Designing a minibinder against inosine-5'-monophosphate dehydrogenase

The target is inosine-5'-monophosphate dehydrogenase, possibly a single domain of it: MKKERKTARQILSDKPRAVIAVGPDDSVLAALALMADKDISTVLVMQGDRLAGIVSQRDYARKVELAGRNAGETRIREIMTTLVVCVSPEHTCEQCLALMHARRIRHLPVLESDRVVGVLSSHDVLEELFREDEHLIRDLEHDMLNLTIDTGGCY

The starting binder has 65 residues: MLSEFYRLMKRRYPDAVLNFMPGDPDRVLFYLDADKPRRIRRSELTPEERKVFDITMRAYEELAQ

In silico complex, binder last:
């Protein structure tokens, strides 16, 4: 049944990805360009090799566009989230999922010795947690993501 | 409580960044703005800050139980 506790380290080892980041003094426009180029909606903000914050397209929409600001003239530090919940490589998938749910966040930076060694998404955590139950995961993803309803609902 | 802890810390450190990591009760990570990244330990918190921090840490550690 419950034999092994899968950890953030395990997930990062199974899915190595480069950490995509911007600096706090980069323009918001540069962050948007990077998000578009990499097809992502959230990036880390790094000062040197240390985590300074996190910024998303939601931050741009709310704090720049709706605020009437110019993305090219607004620095990321002005809109970034500076309260960042993180995990160590030793945190379990269950712990990561619980944190994501409690904070209503979908990404957790993984820190080791105060340095970012990776980022987990909620999809990464769920996939690893239910790896042995691939049939259930495929059924849930099919029912939720592909709109199996005959009505052809909006996406 | 995490948002309350953050607000308390921003009162003394208006430019601080908070990296919060559950499971390490001695660990409060701050980067002061500009060129002075600095880690602030639990022992450097005021009594009010420490009380809110400890409650917050306990709550998040219990999430995975």
């Amino acid at each position: 049944m419950k034999k092994e506790r899968k950890t953030a380290r395990q997930i990062l080892s199974d899915k190595p990805r480069a950490v995509i980041a911007v600096g706090p003094d980069d323009s918001v426009l540069a962050a948007l360009a990077l998000m578009a180029d990499k097809d992502i909606s959230t990036v880390l903000v790094m000062q040197g090799d240390r985590l300074a914050g996190i910024v998303s397209q939601r931050d741009y929409a709310r704090k720049v566009e709706l605020a009437g600001r110019n993305a090219g003239e607004t620095r990321i530090r002005e809109i970034m989230t500076t309260l960042v919940v993180c995990v160590s490589p030793e945190h379990t998938c269950e712990q990561c999922l619980a944190l994501m749910h409690a904070r209503r966040i979908r990404h957790l930076p993984v820190l080791e010795s105060d340095r970012v060694v990776g980022v987990l998404s909620s999809h990464d955590v769920l996939e690893e947690l239910f790896r042995e139950d691939e049939h259930l995961i495929r059924d849930l993803e099919h029912d939720m993501l592909n709109l199996t309803i005959d009505t052809g609902g909006c996406y | 409580m995490l948002s309350e802890f953050y607000r308390l810390m921003k009162r003394r450190y208006p430019d601080a960044v908070l990296n919060f990591m559950p499971g390490d009760p001695d660990r409060v990570l701050f980067y002061l703005d500009a060129d002075k990244p600095r880690r602030i330990r639990r022992s450097e918190l005021t009594p009010e800050e420490r009380k809110v921090f400890d409650i917050t840490m306990r709550a998040y550690e219990e999430l995975a139980q």

The site combines an exposed strand edge, around target Thr82 to Cys86, with a helix carrying Gln95, Leu99, Ala102 and Arg103. The binder's first strand pairs with that edge, its first helix lies over Leu83, and its second meets the target helix. All structures and binding changes here are computed, with no measurement to confirm them. Substitutions always name binder residues, and each trial is compared with the working design, the best so far.

What does Lys10Pro/Val17Ala/Leu29Ile/Tyr31Met do to the starting binder? Predicted affinity falls sharply, and no reliable binding arrangement emerges. Val17 had rested against target Ala52 and Thr82, while the other three made little or no contact. Alanine offers less surface, and proline may disrupt the first helix, but their effects cannot be separated.

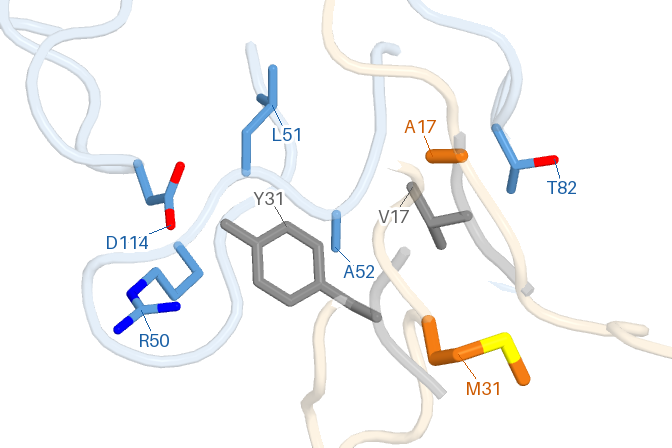
Val17Ala and Tyr31Met overlaid on the earlier pose near target Arg50, Ala52 and Thr82, with old side chains gray, new ones orange and target residues blue. Here and below, any dashes link polar atoms that lie close in one sampled model; some don't hold up in repeat predictions, and the text doesn't count them.

How does Ser3Glu/Leu29Ile fare? Predicted affinity rises, and this becomes the working design. Ser3 only grazed target Leu83 and Arg103, whereas the longer, negatively charged glutamate forms a salt bridge with Arg103. That is the likelier explanation, since Ile29 merely brushes target Asp114.

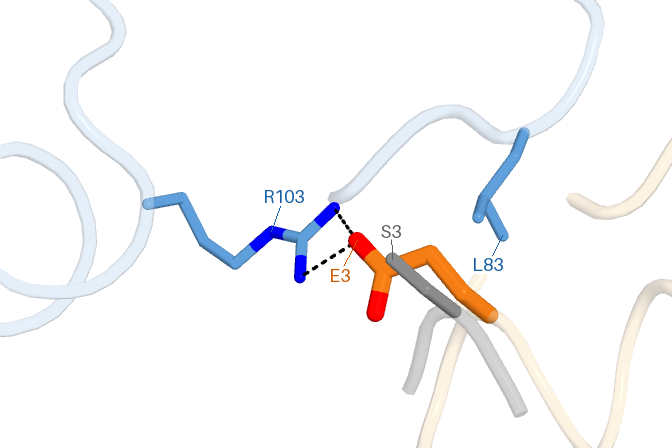
Ser3Glu beside target Leu83 and Arg103.

What follows from Ala16Val/Leu18Glu? The binder is much less likely to bind, by the model, and finds no dependable placement. Ala16 scarcely met the target, but Leu18 made backbone hydrogen bonds with target Thr82 and Val84 and leaned against Leu83. A charge probably suits that greasy neighbor poorly.

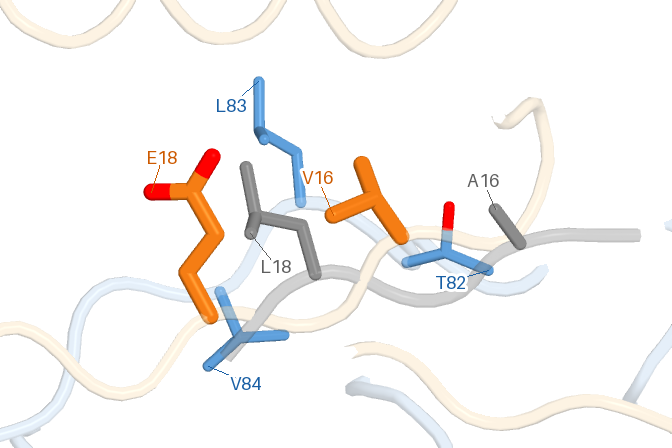
Ala16Val and Leu18Glu near target Thr82, Leu83 and Val84.

And Leu18Gly/Tyr31Trp? Predicted affinity drops steeply. Glycine keeps the backbone bonds but has no side chain to cover target Leu83. Tryptophan loses Tyr31's contact with target Arg50 and its hydrogen bond to the Asp114 backbone, and binder Asn19 leaves target Leu51. Strand pairing alone appears insufficient.

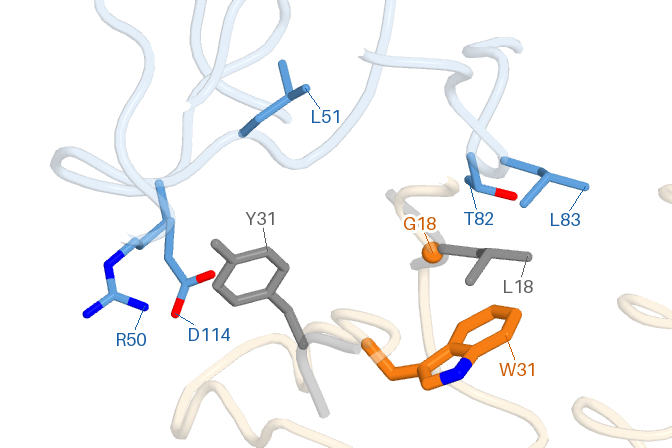
Leu18Gly and Tyr31Trp with target Arg50, Leu83 and Asp114.

Where does Arg27Lys/Leu63Val lead? Predicted affinity falls. Neither residue at position 27 holds a steady contact in this comparison, and valine touches target Ala98 and Ala102 just as leucine did. The contacts leave the result unexplained.

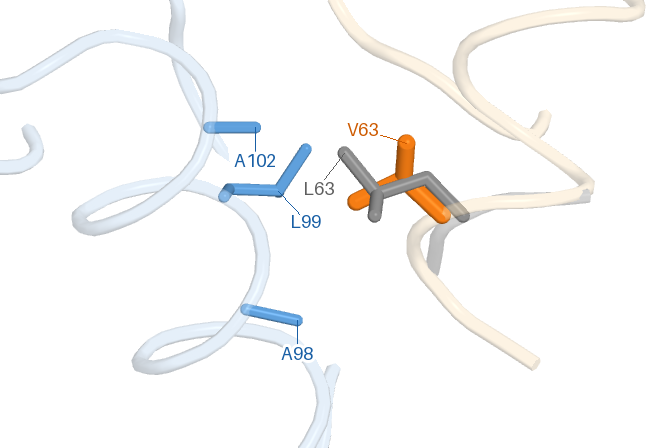
Leu63Val facing target Ala98, Leu99 and Ala102.

What about Leu32Pro/Ala64Leu? This variant is more likely to bind, by the model, and both substitutions carry forward. Loop position 32 stays clear of the target. In the second helix, Ala64 touched only target Gln95, while leucine also reaches Leu99 and hydrogen-bonds to Gln95 through its backbone. Covering more hydrophobic surface plausibly explains the gain.

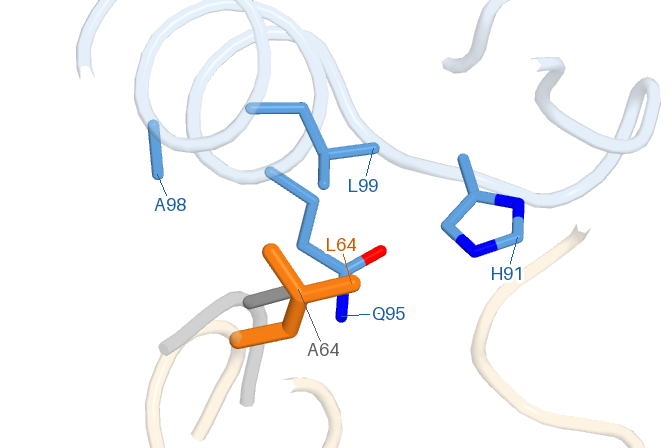
Ala64Leu near target His91, Gln95, Ala98 and Leu99.

What happens with Tyr6Pro/Tyr60Phe? There is a large fall in predicted affinity, with no trustworthy docking. Tyr6 had contacted target Thr82 and Leu83, hydrogen-bonding to Thr82, and Tyr60 had contacted Leu99 and Arg103, hydrogen-bonding to Arg103. Both hydroxyls disappear, but proline is the stronger suspect because it also breaks a helix's backbone bonding.

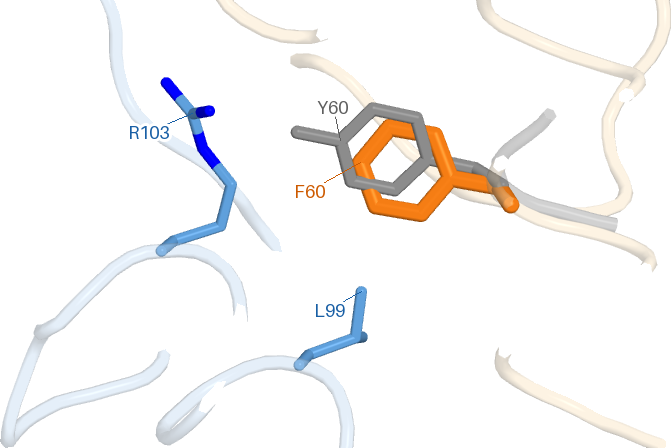
Tyr60Phe beside target Leu99 and Arg103.

How does the model respond to Glu3Tyr/Leu64Ala? It makes binding far less likely. Tyrosine gives up the salt bridge to target Arg103 and only skims Leu83. Alanine keeps the backbone bond to target Gln95 but loses the side-chain contacts with Gln95 and Leu99. A new contact between binder Phe20 and target Val85 evidently cannot compensate.

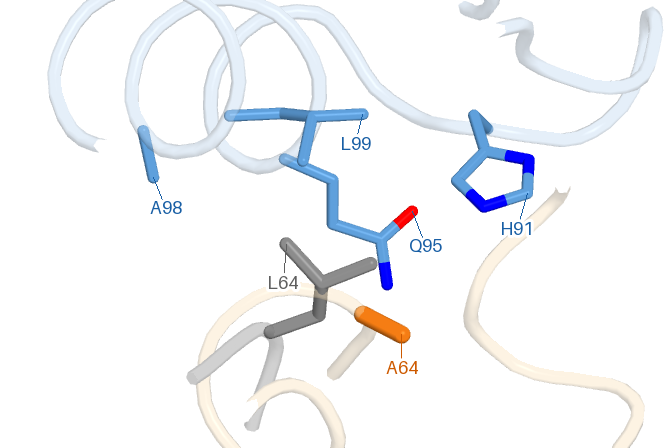
Leu64Ala with target His91, Gln95, Ala98 and Leu99.

What comes of Ala34Leu/Met57Gln/Tyr60Phe/Leu63Ile? Predicted affinity rises, and all four join the working design. Loop residue Ala34 hardly reached target Gln47, whereas leucine meets Pro24 and Ala52 and bonds to Gln47 through its backbone. Ile63 spans target Ala98, Leu99 and Ala102, where leucine had just been touching Ala98. Position 57 makes no steady contact.

Phe60 stays against target Leu99 and Arg103 without the hydrogen bond, so that hydroxyl looks dispensable. Binder Pro22 also gains target Val85, and Leu64 gains His91. Broader nonpolar contact may be responsible, though no single substitution can take the credit.

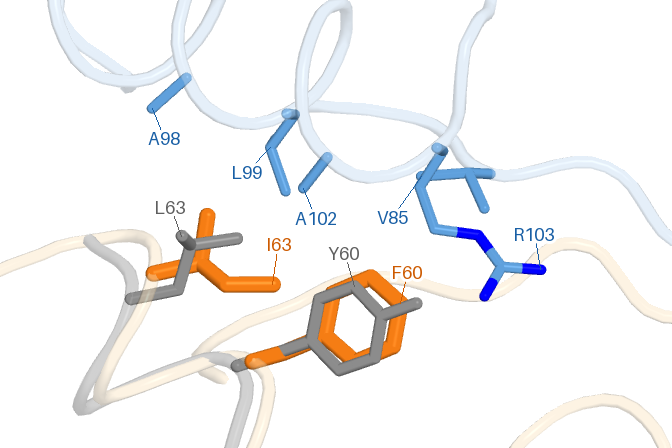
Tyr60Phe and Leu63Ile among target Val85, Ala98, Leu99, Ala102 and Arg103.

What is the effect of Glu3Leu/Tyr6His/Leu18Val/Met21Trp? Predicted affinity falls a long way. His6 and Val18 preserve their predecessors' contacts, but Leu3 cannot form the salt bridge to target Arg103. In the loop, tryptophan keeps target Cys86 and trades Val87 and Ser88 for Leu111. Binder Asp35 also loses a salt bridge to target Arg77, among other shifts, so several causes are possible.

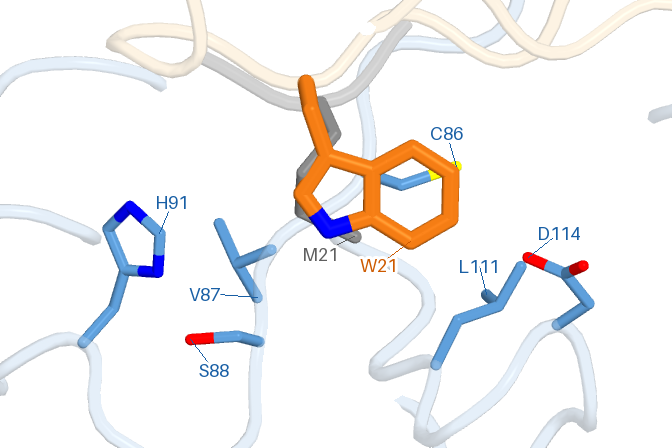
Met21Trp near target Cys86, Val87, Ser88 and Leu111.

How about Glu3Ser/Leu64Glu? By the model, the binder becomes much less likely to bind. Serine again forfeits the bridge to target Arg103. Glu64 still touches target Gln95 and Leu99 and hydrogen-bonds to His91, but it loses the backbone bond to Gln95 and puts a charge beside a hydrophobic residue, which may be costly.

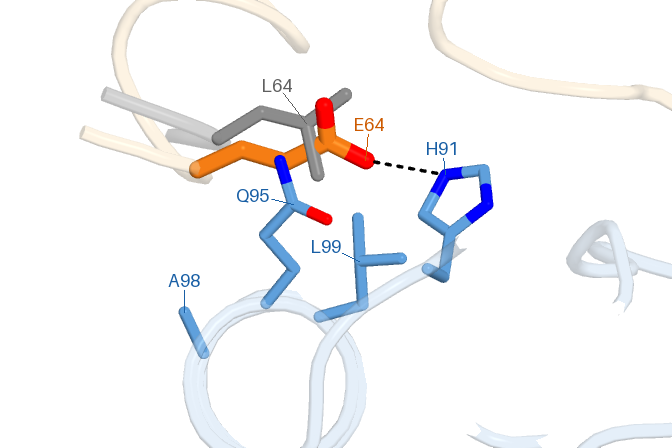
Leu64Glu facing target His91, Gln95, Ala98 and Leu99.

Where does Glu3Ala/Arg41Pro/Ile63Leu/Leu64Asn leave us? Predicted affinity is far lower. Ala3 has no steady contact, and position 41 has none before or after. Leu63 lets go of target Leu99, and the polar Asn64 retains only Gln95. Losing both the salt bridge and the cover over Leu99 probably accounts for much of the fall.

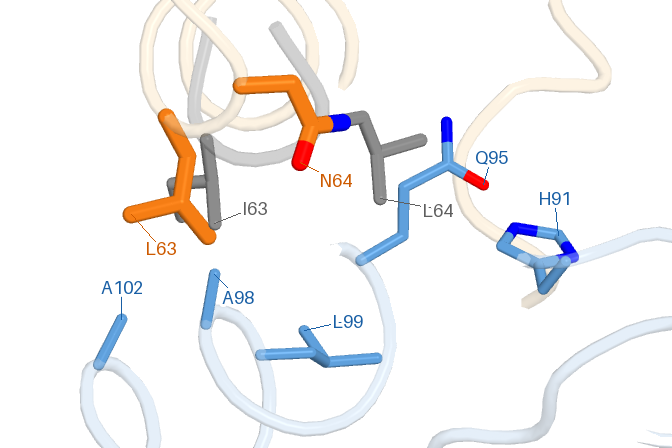
Ile63Leu and Leu64Asn along target His91, Gln95, Ala98, Leu99 and Ala102.

What does Leu2Phe/Arg27Ala bring? Predicted affinity falls. The phenyl ring adds target Val85 and Arg103 to leucine's contact with Leu83. However, Arg27 forms a salt bridge with target Asp114 in the current working design, and alanine cannot. Binder Tyr6, Asn19 and Leu64 lose interactions too, so the ring's gains may come at a price elsewhere.

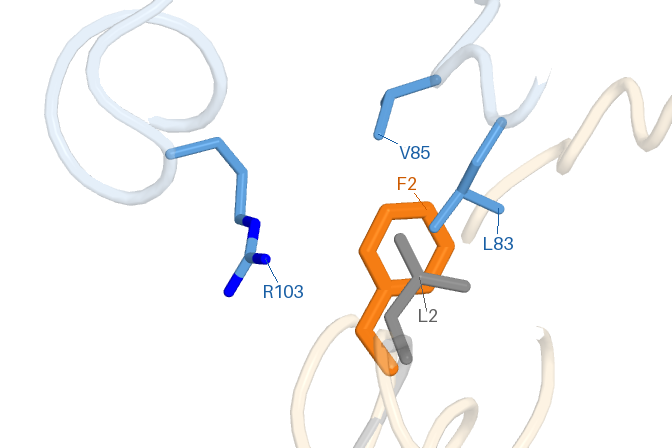
Leu2Phe beside target Leu83, Val85 and Arg103.

And Phe20Leu/Pro37Lys? Binding is far less likely, by the model. Leu20 keeps the backbone bonds to target Val84 and Cys86, and Lys37 touches Arg50 as proline did, so the direct contacts explain little. Binder Asn19 loses its hydrogen bond to the target Leu51 backbone and Asp35 its bridge to Arg77, suggesting that the original residues help position their neighbors.

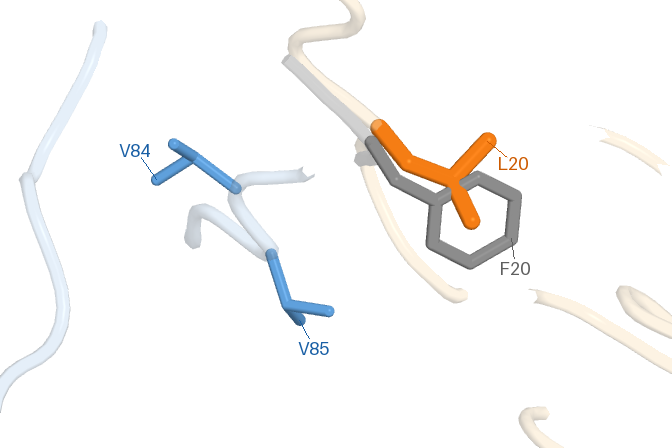
Phe20Leu next to target Val84 and Val85.

What results from Tyr6Phe/Phe60His? Predicted affinity rises, and the pair is kept. Phe6 still lies against target Thr82 and Leu83 without tyrosine's hydrogen bond, and His60 keeps Arg103 but leaves Leu99. These losses hardly explain a gain. A small resettling might, since binder Leu2 now reaches target Arg103, Asp35 hydrogen-bonds to Gln47, and the Lys36 backbone bonds to Arg50.

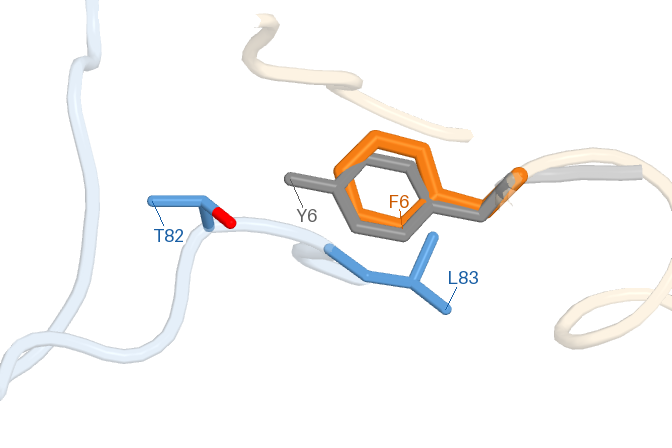
Tyr6Phe against target Thr82 and Leu83.

What does Arg38Gln/Ile63Leu do? It lowers predicted affinity. Gln38 loses arginine's faint contact with target Arg50, and Leu63 keeps Leu99 and Ala102 but misses Ala98. Binder Lys36 loses its bond to Arg50, and Leu64 its contact with His91, although Leu34 gains Pro24. Isoleucine seems the better fit at 63, though it is never changed alone.

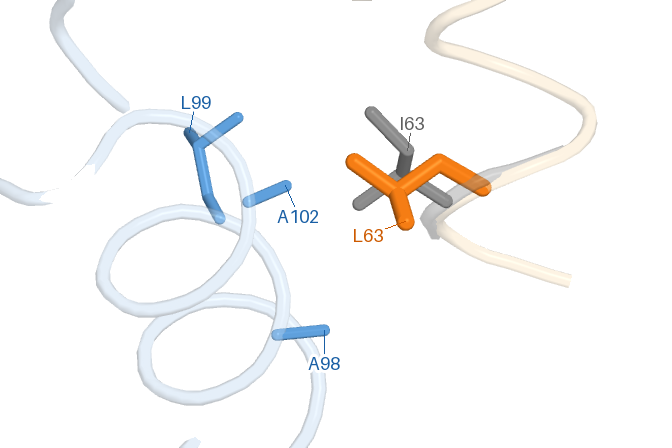
Ile63Leu opposite target Ala98, Leu99 and Ala102.

The best design overall is therefore the one reached with Tyr6Phe/Phe60His. It carries Ser3Glu/Tyr6Phe/Leu29Ile/Leu32Pro/Ala34Leu/Met57Gln/Tyr60His/Leu63Ile/Ala64Leu, with a confidently modelled interface and a predicted affinity far above the start.

Its sequence is: MLEEFFRLMKRRYPDAVLNFMPGDPDRVIFYPDLDKPRRIRRSELTPEERKVFDITQRAHEEILQ

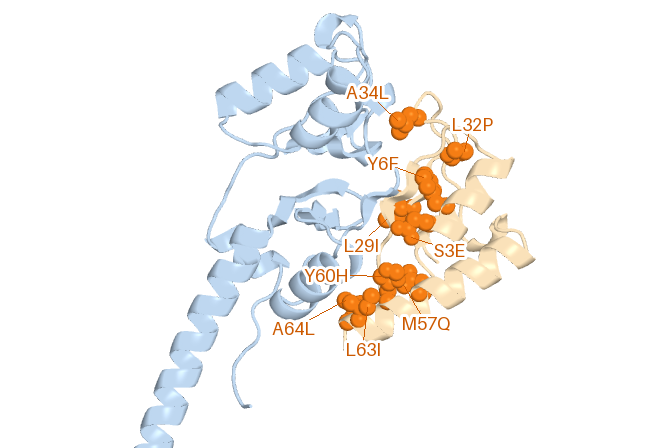
The final complex, with the target pale blue, the binder pale orange and side chains that differ from the start as orange spheres.

So what does this target want? The predictions favor a binder strand whose Leu18 and Phe20 pair with the backbone of target Thr82, Val84 and Cys86, followed by Met21 and Pro22 against the adjoining surface. They favor hydrophobic cover for target Leu83, from binder Leu2, Phe6 and Leu18, and for the target helix around Leu99, from Ile63 and Leu64. Binder positions 6 and 60 accept rings without a hydroxyl, and leucine suits position 34 beside target Ala52.

At the rim, the predictions favor complementary charges: binder Glu3 for target Arg103, Arg27 and Arg39 for Asp114, and Asp35 for Arg77. They argue against proline inside the first helix, glycine or a charge at 18, small or polar residues at 64, and giving up the acid at 3. Because every trial combines substitutions, each of these preferences remains an inference.